A minibinder for a DUF2795 domain protein

The target is a DUF2795 domain-containing protein from a Chloroflexota bacterium: MVIHAGKADYRSAFAGLEFPASKIEVVRRSRMQGGIDREVFAVLDSIPNRSYRRMEELEEAVRSVYVARGEPAEELPV

The starting binder is a 92-residue miniprotein: MSKKEKELLKKIIIYFEEVEEKVRKKIKDPAAFNDIYFLINARMAGKIKLKELTKAILNFYEYLKNGKGKKKVKKSDLEKFDEIFEILKELE

In silico complex, binder last:
């Protein structure tokens, strides 16, 4: 499996996001940014359906999606 | 791309979110909605032509109408496509 999204893709996807943020708000924010890598949409669709209190919680959820898909933890874009 | 076009594309995203809410438990592959969001997003960035987006949306509409998922997709589940098609016409 190959990671195509980079740190910049997630920075763009989360730009202007205010916390606390629900999964729905995170996903909608990313869809509205323009130019976001397809992988970001798939990953964000997979995060747990909960409220995220701060950016670090959201990034941990993203990392957990990648790890669950078999990606090495040291090569993740978040 | 103009501010007006970007706002119209954002309305299309919202309408697709409404369609997805109505059909995601009825269709075989609800992850297919991510492809549509990606293509709208790509259009917002000027990476594809409007004609390419329009064709993909029409094909997706047919996929949803004819899909063989867990439950039948009703015509009323897809009513927001009327609004989506009006916006696409306005964009051309």
């Amino acid at each position: 499996m190959v990671i195509h999204a980079g740190k910049a893709d997630y920075r763009s996807a989360f730009a202007g996001l205010e916390f606390p943020a629900s999964k729905i708000e995170v996903v909608r924010r990313s869809r509205m940014q323009g130019g976001i890598d397809r992988e970001v949409f798939a990953v964000l669709d997979s995060i747990p359906n909960r409220s995220y209190r701060r950016m670090e919680e959201l990034e941990e959820a993203v990392r957990s999606v990648y790890v669950a898909r078999g990606e090495p933890a040291e090569e993740l874009p978040v | 791309m103009s501010k007006k076009e970007k706002e119209l594309l954002k309305k299309i995203i919202i309408y697709f979110e409404e369609v997805e809410e109505k059909v995601r438990k009825k269709i075989k592959d609800p992850a297919a909605f991510n492809d549509i969001y990606f293509l709208i997003n790509a259009r917002m960035a000027g990476k594809i032509k409007l004609k390419e987006l329009t064709k993909a949306i029409l094909n997706f509409y047919e996929y949803l109408k004819n899909g063989k998922g867990k439950k039948k997709v009703k015509k009323s589940d897809l009513e927001k496509f009327d609004e989506i098609f009006e916006i696409l016409k306005e964009l051309e």

The target site comprises helical residues R28, S30 to Q33, R38, F41, A42 and D45, plus the loop from G34 to D37. The binder faces it with its first two helices. All structures and binding changes here are computed, not measured. Each round is compared with the baseline, the best design so far, and replacements are always in the binder.

What happens to binding with Y to E at position 37 and A to N at position 45? It probably deteriorates sharply, and no reliable pose emerges. Y37 lay against target R31, while A45 grazed the target's glycines. Losing the ring may matter, but the replacements are not separated.

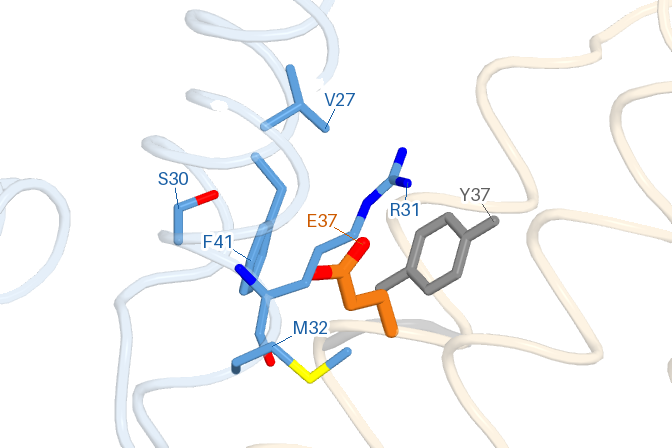
Y to E at position 37, overlaid on the earlier pose near target R31 and F41, with the old side chain gray, the new orange and the target blue. In every panel, a dashed line is a polar contact in that particular model; the discussion ignores those that don't recur across predictions.

Are E to D at position 20 and F to L at position 38 deleterious? Yes, as predicted, and the pose becomes uncertain. E20 formed a salt bridge with target R31, and F38 rested on target R38 and F41. Both new side chains are smaller and may fall short.

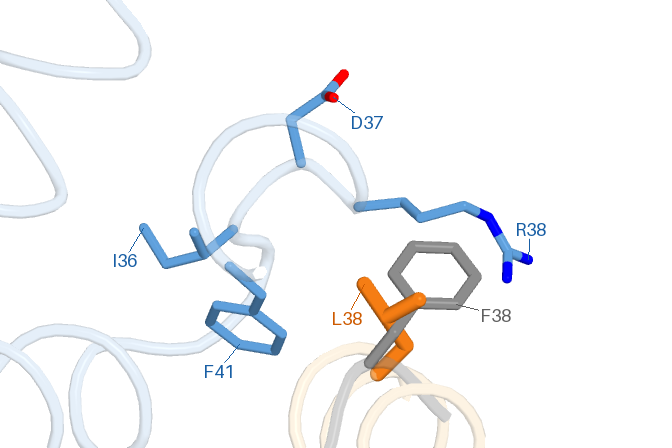
F to L at position 38, near target R38 and F41.

Does a variant with F to L at position 38 and A to L at position 45 bind less well than the baseline? Yes, it is predicted to, with no dependable pose. The recurrence of L38 casts suspicion on losing the aromatic ring, though leucine might also crowd the target's glycine loop from position 45.

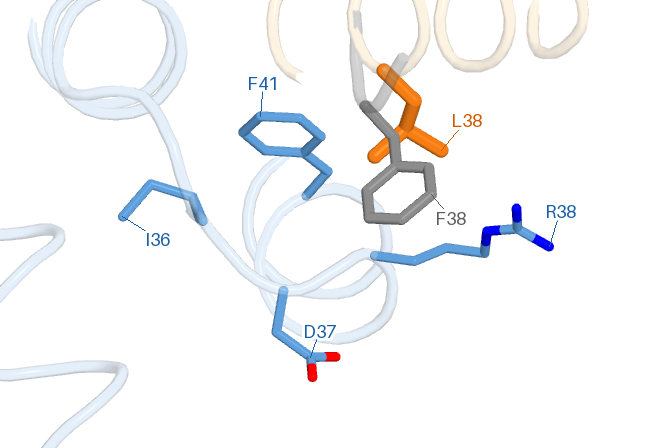
F to L at position 38, beside target I36, R38 and F41.

Comment on whether E to N at both positions 17 and 20 favours binding. The pair is predicted to disfavour it strongly, leaving the pose unresolved. E17 bridged to target R28 and R31, and E20 to R31. Short, neutral asparagines cannot supply that charge pairing, a likely cause.

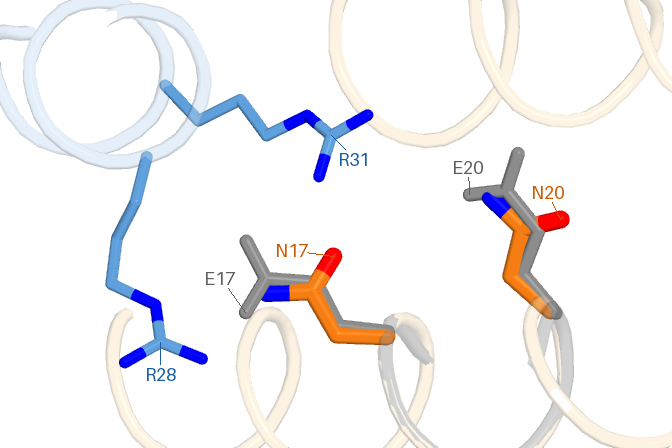
E to N at positions 17 and 20, overlaid on the earlier pose with target R28 and R31.

Is complex formation favoured or disfavoured by A to E at position 31 and Y to F at position 37? Favoured, in the prediction, and both enter the baseline. F37 keeps the ring against target R31 without the hydroxyl, and binder I14 gains contact with target R28. E31 has no stable contact here, though its charge may suit the arginine-rich site.

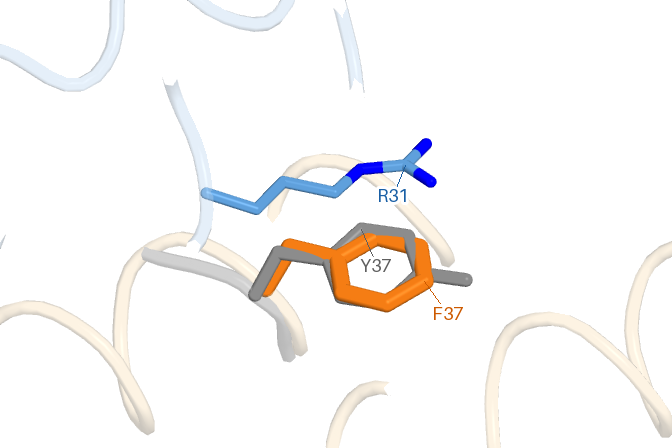
Y to F at position 37, with target R31.

Characterise the effect of F to Y at position 37 and A to S at position 45. Unfavourable: predicted binding suffers. Y37 still meets target R31 and S45 only grazes G35, but binder I14 leaves target R28 and binder R24 loses its salt bridge to target D45. Together with the previous round, this suggests that phenylalanine suits position 37 better.

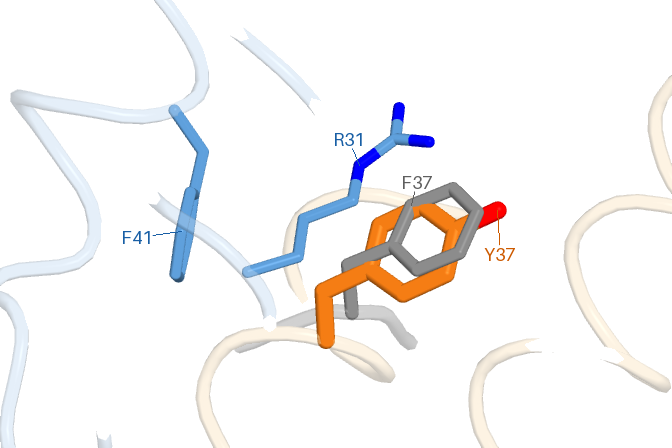
F to Y at position 37, near target R31 and F41.

What happens to binding with I to E at position 14 and M to K at position 44? It probably falls steeply, and no trustworthy pose remains. Both original residues touched target M32, and I14 also met R28. Charged groups are presumably poor neighbours for that nonpolar methionine.

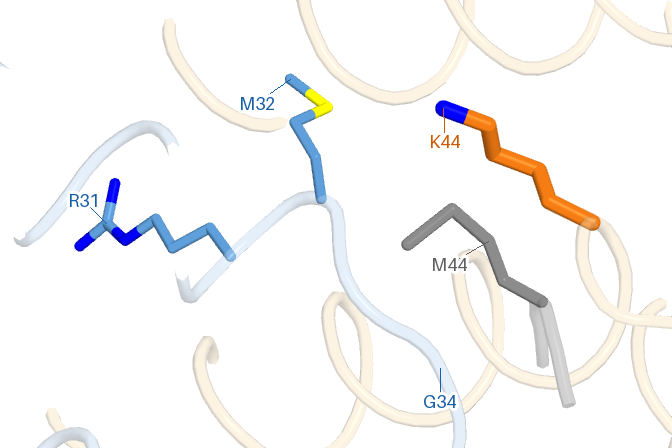
M to K at position 44, near target R31, M32 and G34.

Is I to V at position 13 deleterious? No, it is predicted to be advantageous, and V13 joins the baseline. Valine retains the contacts with target R31 and M32, while binder N41 gains a hydrogen bond to the backbone of target G34. One carbon less may let the binder settle closer.

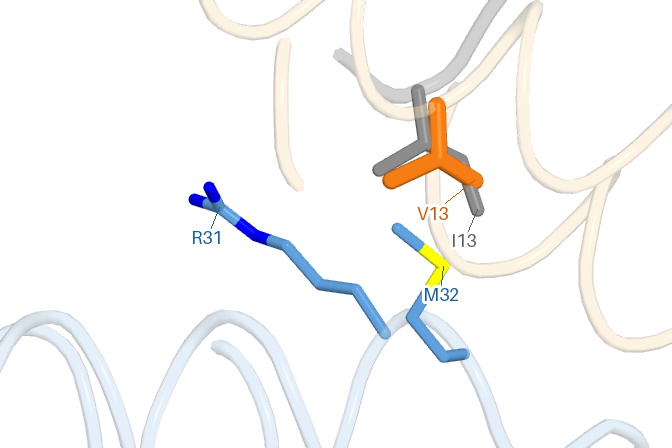
I to V at position 13, with target R31 and M32.

Does a variant with I to T at position 14 and F to W at position 38 bind less well? No, about as well by prediction, and the baseline stays. T14 loses target R28 and only brushes M32. W38 keeps target R38 and F41 and adds a hydrogen bond to the I36 backbone. Gains and losses may cancel.

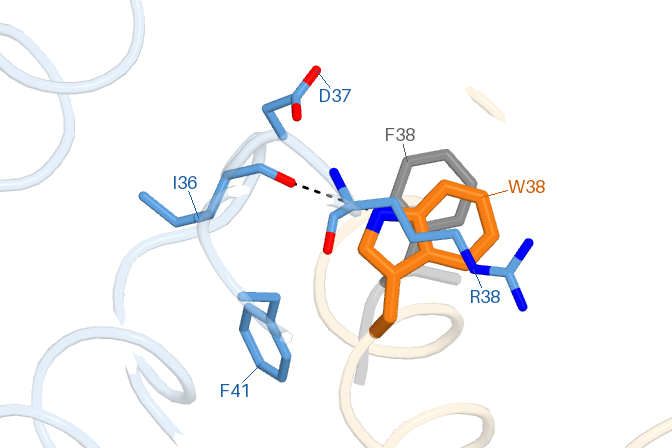
F to W at position 38, near target I36, R38 and F41.

Comment on whether V to A at position 13 and N to Q at position 34 favour binding. They are expected to disfavour it heavily. A13 loses target R31 and hardly reaches M32, so alanine may be too small. Q34 trades contact with target F41 for D45 and a hydrogen bond to R31, while binder N41 loses its bond to G34.

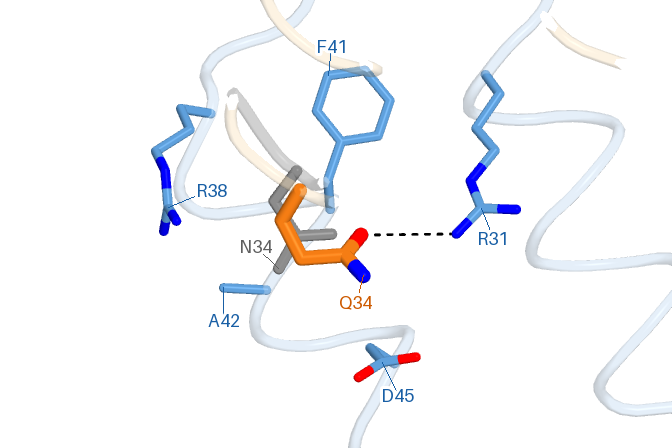
N to Q at position 34, near target R31, F41 and D45.

Is complex formation favoured or disfavoured by I to L at position 14 and A to E at position 45? It is predicted to be favoured, and both are carried forward. L14 preserves the contacts with target R28 and M32. E45 lies against target G34 and G35, which alanine only skimmed. Fuller coverage of the loop may help, though either replacement could be responsible.

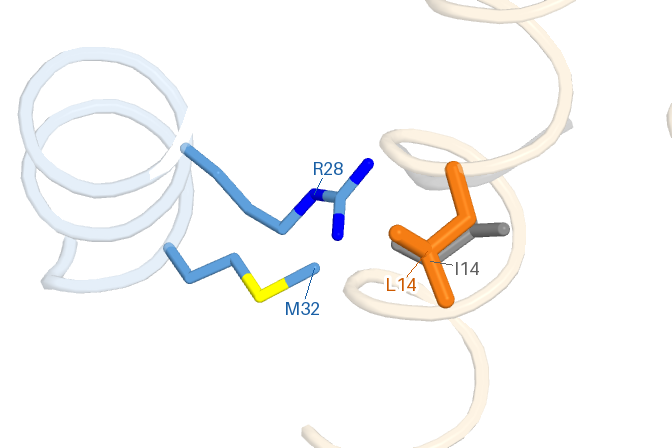
I to L at position 14, with target R28 and M32.

Characterise the effect of K to I at position 25 and E to A at position 45. Unfavourable: modelled binding declines. Position 25 has no lasting target contact with either residue, while A45 again scarcely reaches the target's glycines. This supports a role for E45 without isolating it.

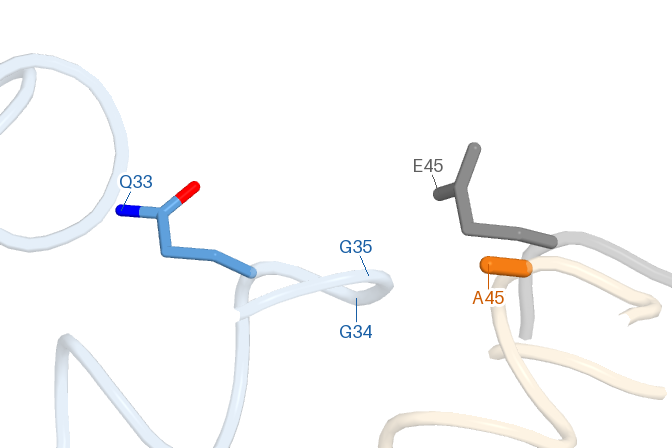
E to A at position 45, beside target G34 and G35.

What happens to binding with N to M at position 41? It probably deteriorates severely, and the pose becomes unreliable. N41 hydrogen-bonded to the backbone of target R31, G34, G35 and I36, and touched F41. Methionine lacks the side-chain amide, which appears essential for gripping this loop.

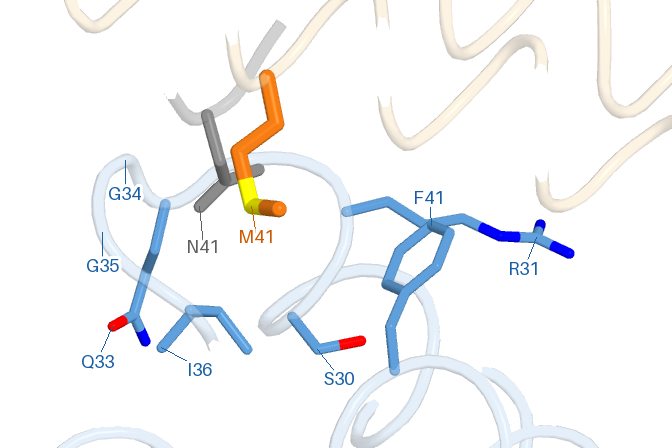
N to M at position 41, near target R31, G34, G35 and I36.

Is N to P at position 34 deleterious? Yes, strongly so in the prediction, which yields no convincing pose. N34 sat against target R38 and F41. Proline lacks a backbone NH and may distort the second helix as well as changing those contacts.

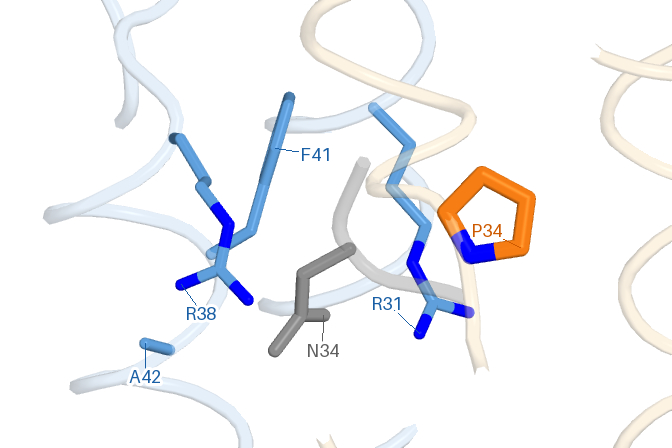
N to P at position 34, overlaid on the earlier pose near target R38 and F41.

Does a variant with E to L at position 17 and F to W at position 37 bind less well? Yes, far less well by prediction, with no settled pose. Leucine cannot reproduce E17's salt bridges to target R28 and R31. Tryptophan may also be too bulky where F37 met target R31 and F41.

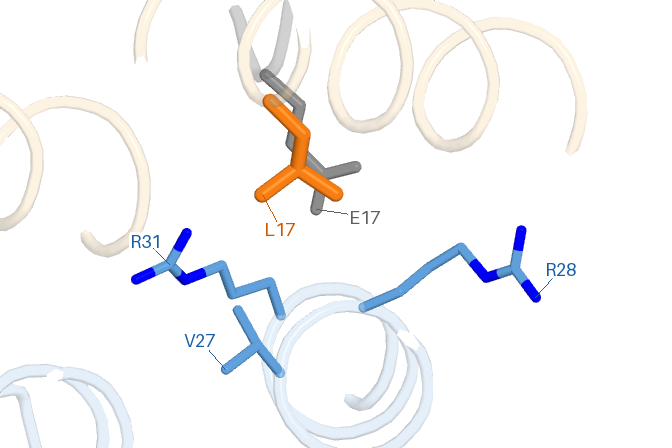
E to L at position 17, near target R28 and R31.

Comment on whether R to N at position 24 favours binding. It is predicted to disfavour it. The salt bridge to target D45 disappears, and N24 finds no regular partner. Binder N34 gains a hydrogen bond to D45, which apparently does not compensate.

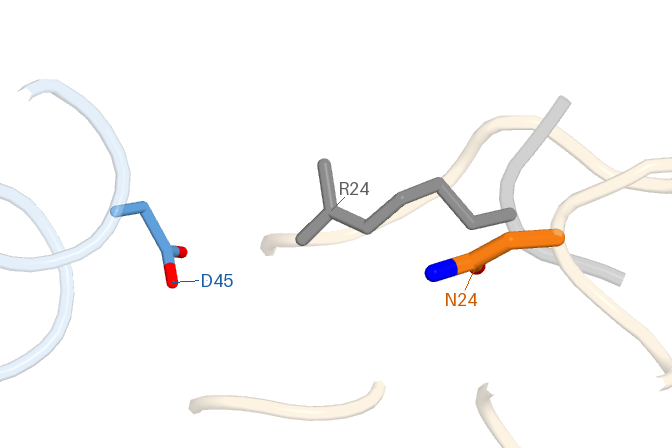
R to N at position 24, with target D45.

Is complex formation favoured or disfavoured by V to T at position 23 and I to V at position 27? Neither; the prediction is essentially unaffected, and the baseline stands. These positions, in the first helix and the following loop, make no sustained target contact before or after.

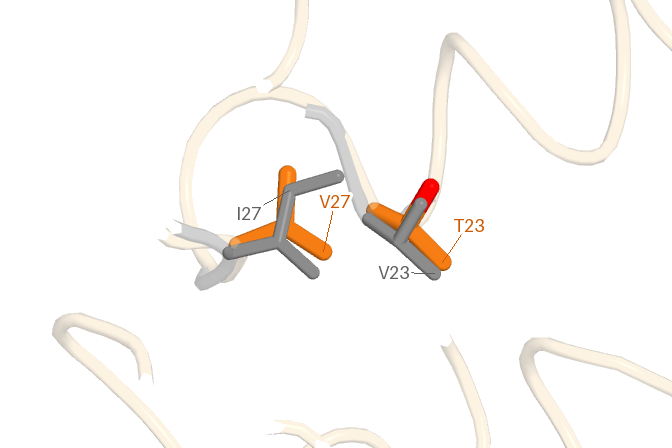
V to T at position 23 and I to V at position 27, with no target residue close enough to show.

Characterise the effect of Y to E at position 15 and E to K at position 83. Neutral: predicted binding is about the same, and neither is kept. Both positions, in the first and fourth helices, stay clear of the target, which probably explains the tolerance.

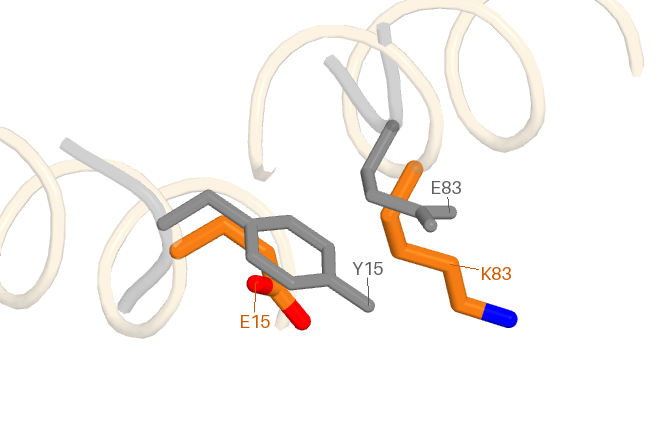
Y to E at position 15 and E to K at position 83, with no target residue within view.

What happens to binding with K to S at position 28 and A to S at position 42? It probably deteriorates. Neither position contacts the target consistently, so direct contacts do not explain this. Binder V13 and E17 fit less closely against target R31, perhaps through an indirect shift.

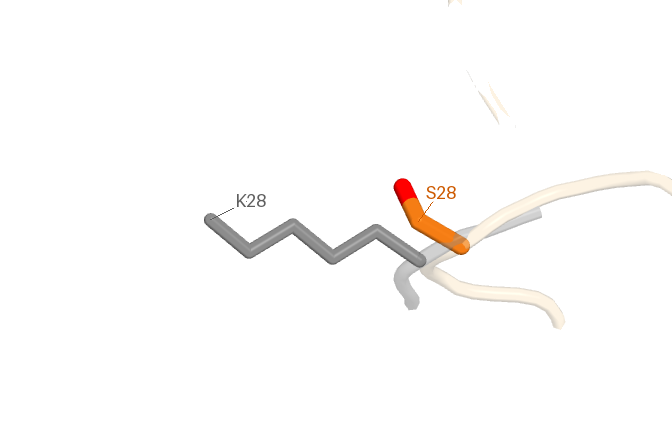
K to S at position 28, with no target residue near enough to draw.

The best design carries V13, L14, E31, F37 and E45. It has a confidently modelled interface and is predicted to bind far better than the start: MSKKEKELLKKIVLYFEEVEEKVRKKIKDPEAFNDIFFLINARMEGKIKLKELTKAILNFYEYLKNGKGKKKVKKSDLEKFDEIFEILKELE

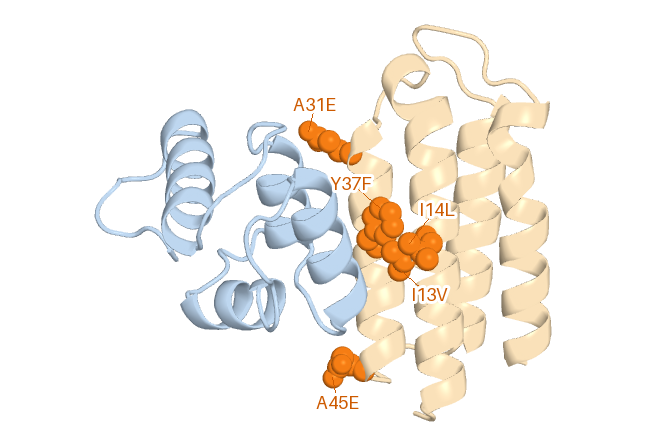
The final complex, with the target pale blue, the binder pale orange and the changed side chains as orange spheres.

The predictions favour a binder that holds the target's glycine loop with the amide of N41, with E45 alongside. They favour complementary charges: E17 and E20 facing target R28 and R31, and R24 facing target D45. Around target M32 they favour nonpolar side chains, namely valine at position 13, leucine at 14 and methionine at 44. Aromatic rings suit the surface around target R31, R38 and F41, with phenylalanine at binder position 37 and phenylalanine or possibly tryptophan at 38.

The clearest things to avoid are methionine at position 41, proline at 34 and asparagine at 24, each tested alone. Paired replacements also caution against neutralising E17, placing charges at 14 and 44, shrinking position 13 to alanine, and removing the rings at 37 and 38.